Client: Which surface of the target, a tail assembly chaperone from Verrucomicrobiota, does my minibinder cover?

Target: MNNEQQNMSHFIGGEDVEISKEINGKKTVFVKCLPVRCFAEYASIIDIEVELIALATDLTADQIDSLTPDDSGKIFNKIHELNFEPFTAWLKRKVAANRLKAQAFGIDLPKNTNENNGSLSAEQ

Starting binder: MSDDEVIVIITISILFLIKDFYFKKNGPSREERRKFMEKVDENLDDYIFIVVIGYSIYKKLFG

Here is the predicted structure of the unmutated complex.
Amino acid sequence: MNNEQQNMSHFIGGEDVEISKEINGKKTVFVKCLPVRCFAEYASIIDIEVELIALATDLTADQIDSLTPDDSGKIFNKIHELNFEPFTAWLKRKVAANRLKAQAFGIDLPKNTNENNGSLSAEQ
Amino acid sequence: MSDDEVIVIITISILFLIKDFYFKKNGPSREERRKFMEKVDENLDDYIFIVVIGYSIYKKLFG
């Protein structure tokens, strides 16, 4: 069980979560910051703890099934802590772009007032 | 809650319902589910656009 140290699957972001028993030679599980191409799957399984752990960690199905409820919950909470807000912000940007597209097709959706190019001198 | 936040919630809810409806009835493997959801991600902008249009129509009717 030493493939995890040879596996460069740790992407740019992520955090270790402490667990009560040893898996892959350590008492931690690395939880990933998911890439945007995983968005639809993340959203679709947002309430399914086992599937989220399978998506966001390198644990095998047998290892996930061996977690205590407390350890599983810690990993689940960390997954959402790392991914929910960045994923929501990213989606909000895509929504804003699609609102502009809708306006170009003549759909009269009021412009959001978050940013106005004519605001004071700050332009920020 | 802003309009953009509402649309985000609607989009997430639709993705959850697609999973629940499609996979419960068909029983695909995890790999088949993953492949399907990757196709959904490839067309995400089109799906969001539909949600934006639908929300805009709703808001005109009740705004």

Consultant: Its two helices cover a mostly helical surface. One target stretch, around R37 to A54, mixes small side chains with charged ones. Another, around W90 to L109, offers hydrophobic patches among lysines and arginine. All structures and outcomes here come from computation, with nothing measured.

Client: The starting binder is our reference until a trial outranks it. What about R to K at position 33 with F to N at position 49?

Consultant: The pair ranks lower. Binder R33 forms salt bridges with target E41 and E51, while F49 lies against target N98, K101, A102 and F105. The mutant cannot be placed reliably, so its contacts are unknown.

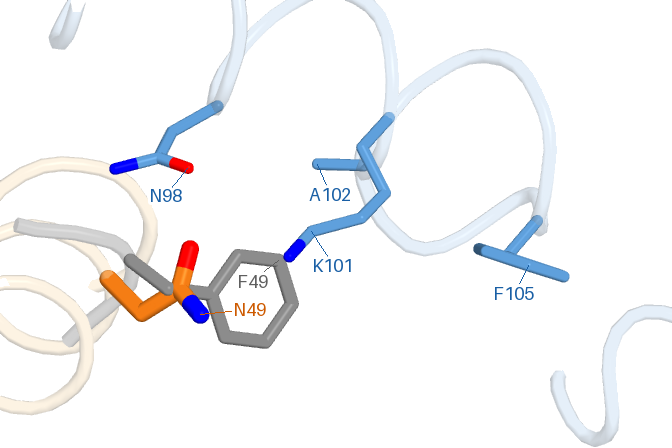
F to N at position 49, old side chain gray and new orange, with target N98, K101, A102 and F105 in blue. In every panel, a dashed line is a polar contact in that particular model; the description keeps to bonds found in a majority of the models.

Client: And D to N at position 41?

Consultant: It is predicted to improve binding and becomes the reference. Aspartate hydrogen-bonds to the backbone of target A40; asparagine also reaches that of V36. An amide can donate as well as accept hydrogen bonds, which probably suits this exposed backbone.

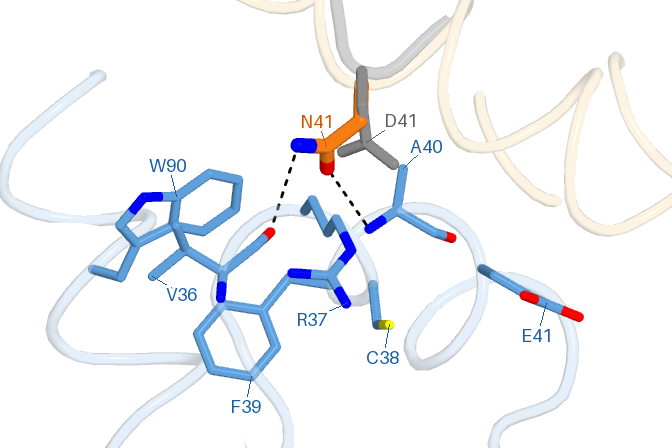
D to N at position 41, near target V36, R37 and A40.

Client: N to F at position 41, with I to T at position 48?

Consultant: That ranks far lower, and the binder shifts. The ring reaches target F39, F87 and W90 but sacrifices the backbone hydrogen bonds. Threonine trades packing against target K94, V95 and N98 for a hydrogen bond to N98. Either loss could matter.

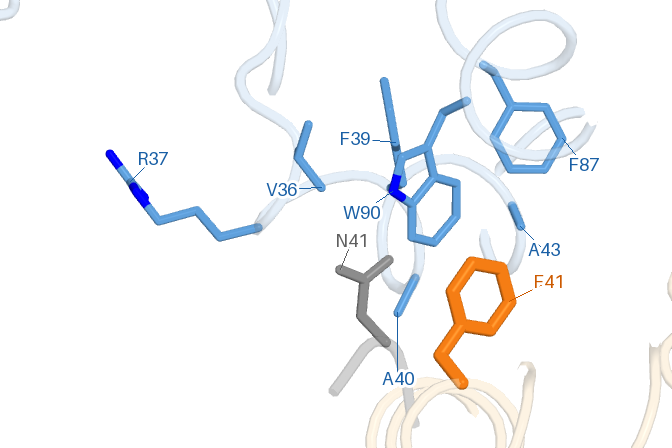
N to F at position 41, near target F39, F87 and W90.

Client: What does R to F at position 30 do?

Consultant: It is expected to reduce affinity. Arginine pairs with target E51 and touches A54, whereas phenylalanine finds no lasting partner, suggesting the charge is useful.

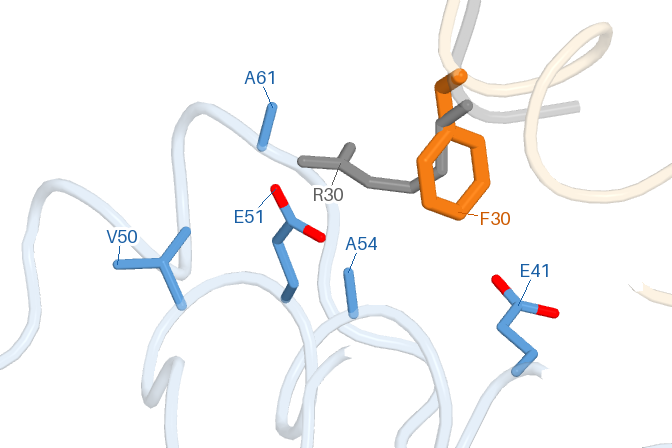
R to F at position 30, with target E51 and A54.

Client: L to W at position 44, plus I to V at position 53?

Consultant: Together they are predicted to be very harmful. Tryptophan keeps leucine's contact with target W90 and adds A40 and L91; valine still touches target I107. The bulky ring may disturb neighboring packing, but its effect is not isolated.

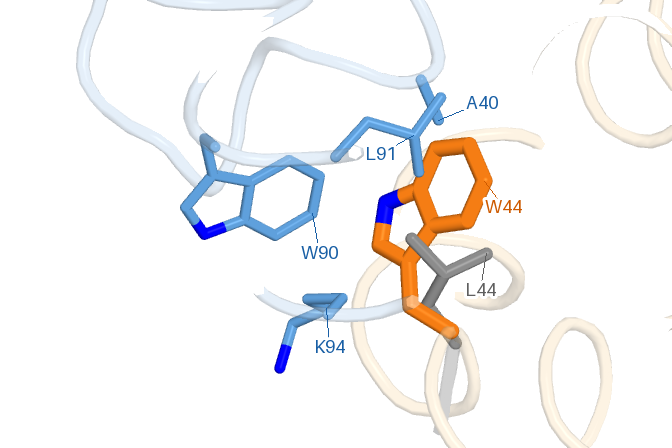
L to W at position 44, near target A40, W90 and L91.

Client: How about F to E at position 49?

Consultant: This is predicted to impair binding. Glutamate gains a salt bridge to target K101 but gives up the ring's packing across N98, K101, A102 and F105. Covering that patch seems worth more than the charge pair.

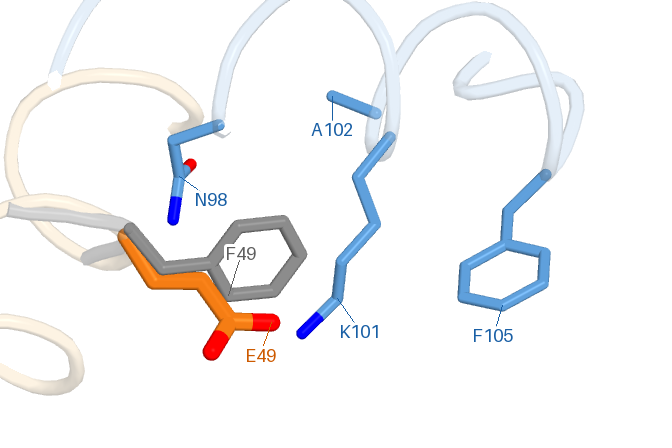
F to E at position 49, with target K101, A102 and F105.

Client: R to I at position 30 and I to F at position 48?

Consultant: They rank far lower. In the reference, R30 pairs with target E51, and I48 nestles against target K94, V95 and N98. No dependable arrangement emerges for the mutant, so contacts cannot settle the cause.

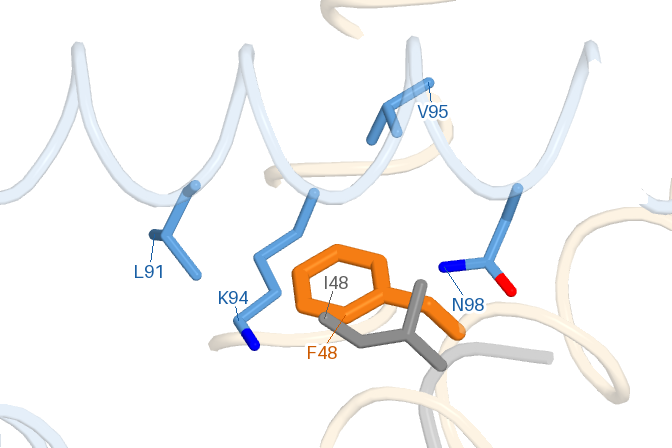
I to F at position 48, with target K94, V95 and N98.

Client: T to K at position 11, with V to I at position 52?

Consultant: Affinity is expected to fall sharply. Binder T11 only grazes target L91, and V52 rests against target N98 and R99. Lysine beside a hydrophobic patch could be costly, but the mutant's placement is too uncertain to tell.

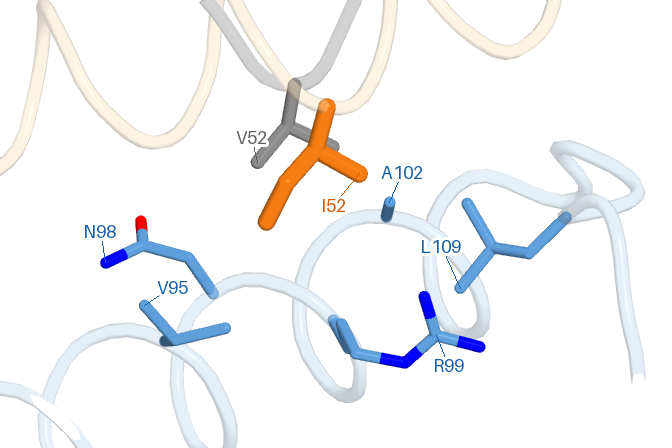
V to I at position 52, with target N98 and R99.

Client: What about F to K at position 16 and L to I at position 44?

Consultant: They are expected to enhance affinity greatly, and both enter the reference. Phenylalanine touches target S44 and I46; lysine keeps S44 and forms a salt bridge with D47. Isoleucine retains target W90 and adds K94. Charge pairing and better fit may both contribute.

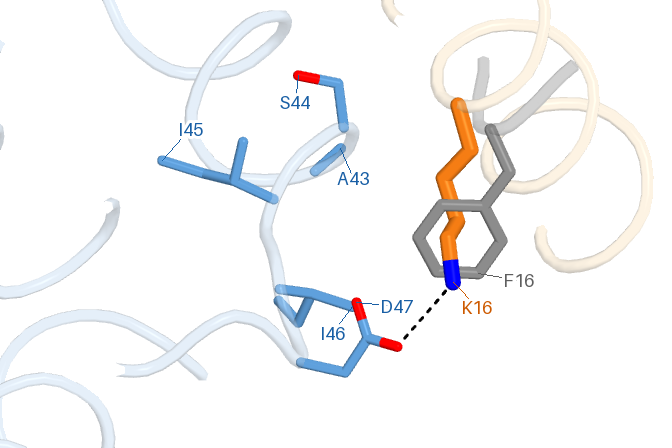
F to K at position 16, near target S44, I46 and D47.

Client: And L to I at position 15?

Consultant: It ranks lower. Leucine touches target A40, while isoleucine also reaches A43 and S44, so the contacts do not explain the drop.

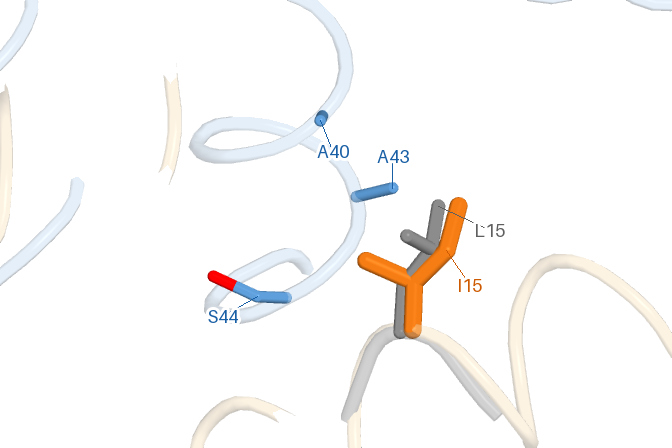
L to I at position 15, near target A40, A43 and S44.

Client: F to E at position 23, plus E to K at position 32?

Consultant: The pair is predicted to be helpful and joins the reference. Neither position has a steady target partner before or after. Binder R33 gains a salt bridge to target E41, so the benefit may be indirect.

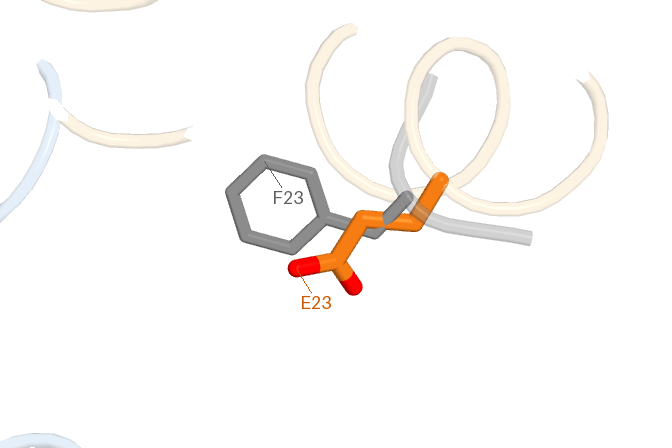
F to E at position 23, with no target residue close enough to draw.

Client: D to A at position 4?

Consultant: This is predicted to be harmless, with no real gain, so the reference stays. Aspartate touches target V95 and pairs with R99; alanine only brushes them. That salt bridge appears dispensable.

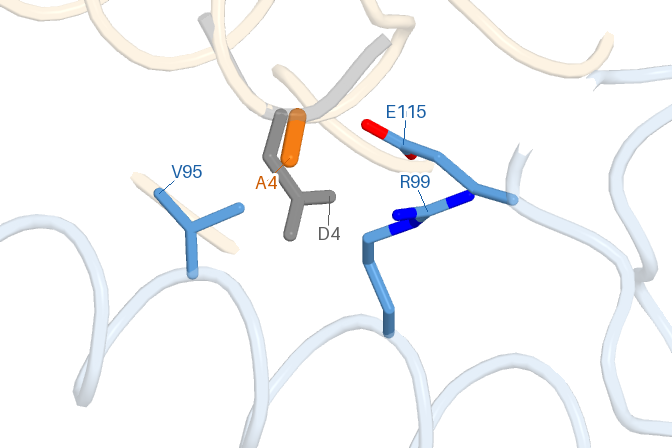
D to A at position 4, near target V95 and R99.

Client: How does R to L at position 33 fare?

Consultant: It ranks about level, leaving the reference unchanged. Arginine's salt bridges to target E41 and E51 give way to a glancing contact with E41, so they may contribute little overall.

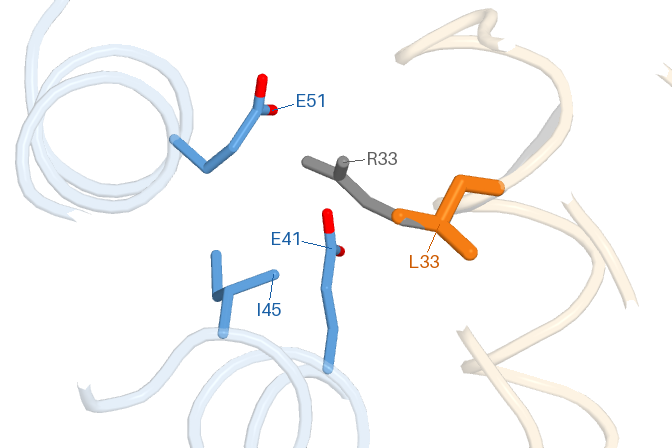
R to L at position 33, with target E41, I45 and E51.

Client: K to F at position 16, with N to D at position 41?

Consultant: Restoring these starting residues is predicted to impair binding severely. Position 16 loses its salt bridge to target D47, and position 41 its hydrogen bond to the target's V36 backbone. Both losses fit the earlier trials, though their shares are unknown.

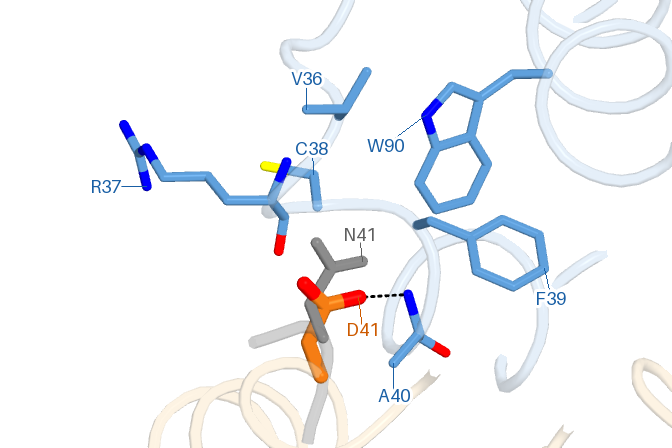
N to D at position 41, near target V36, R37 and A40.

Client: I to P at position 44 and F to W at position 49?

Consultant: That combination ranks lower. Proline still touches target W90 and K94 but may strain the binder's helix. Tryptophan keeps target K101 and A102, exchanging N98 and F105 for I107. Either could be responsible.

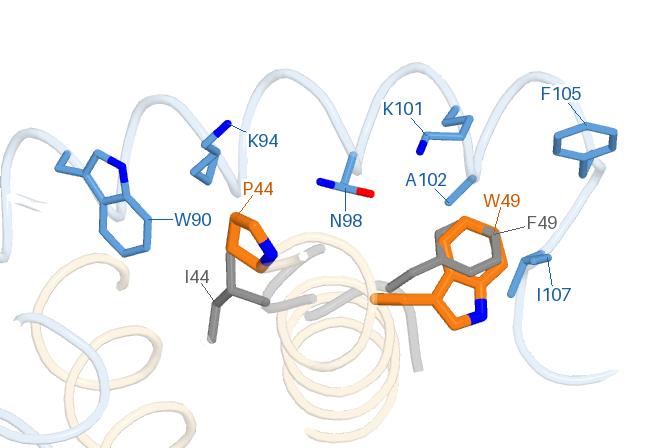
I to P at position 44 and F to W at position 49, with target W90, K94, K101 and I107.

Client: K to T at position 16, plus I to Y at position 44?

Consultant: These are expected to reduce affinity greatly. Threonine loses the pairing with target D47 and only skims A43 and S44. Tyrosine keeps target W90 but swaps K94 for L91. Lost charge and added bulk are both plausible causes.

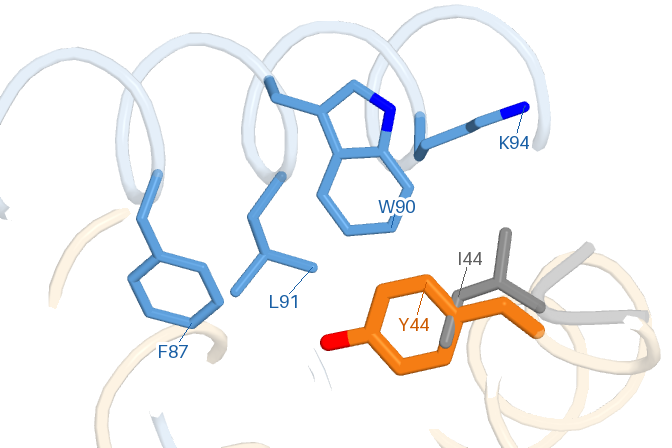
I to Y at position 44, near target W90, L91 and K94.

Client: D to N at position 4, with M to P at position 37?

Consultant: They rank far lower. Asparagine stays against target V95 and replaces the salt bridge to R99 with a hydrogen bond. Proline loses methionine's packing against target A40 and E41, and binder R30 separates from target E51. Since position 4 tolerates alanine, helix disruption by proline seems likelier, though it is not isolated.

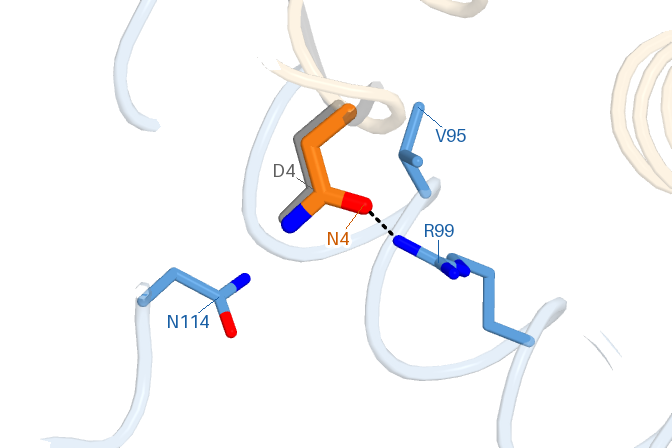
D to N at position 4, near target V95 and R99.

Client: Which design is best overall?

Consultant: The one carrying K16, E23, K32, N41 and I44. It ranks far higher than the start, with a confidently predicted interface.

Final binder: MSDDEVIVIITISILKLIKDFYEKKNGPSREKRRKFMEKVNENIDDYIFIVVIGYSIYKKLFG

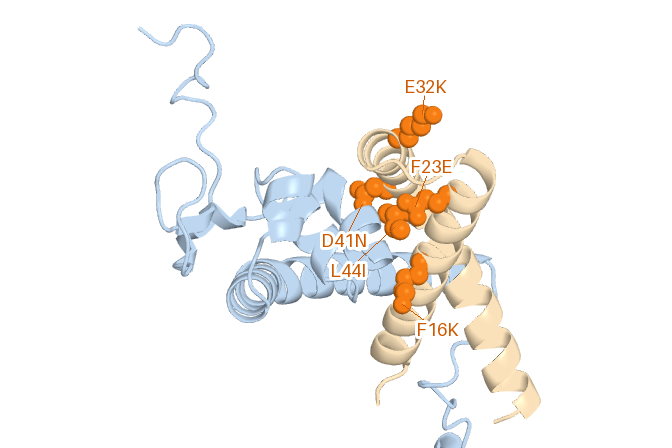
The final complex, target pale blue and binder pale orange, with side chains that differ from the start as orange spheres.

Client: So what does this target want from a binder?

Consultant: Single mutations show the predictions favoring an amide at binder position 41 for the backbone of target V36 and A40, phenylalanine at 49 for the patch from target N98 to F105, arginine at 30 for target E51, and leucine over isoleucine at 15.

With less certainty, because they come from paired mutations, the predictions also favor lysine at 16 facing target D47, isoleucines at 44 and 48 along the target helix bearing W90 and K94, and methionine at 37. Binder positions 4 and 33 look more forgiving. They suggest avoiding aromatic rings at 41, 44 and 48, small polar or acidic side chains at 49, and proline within the binder's second helix.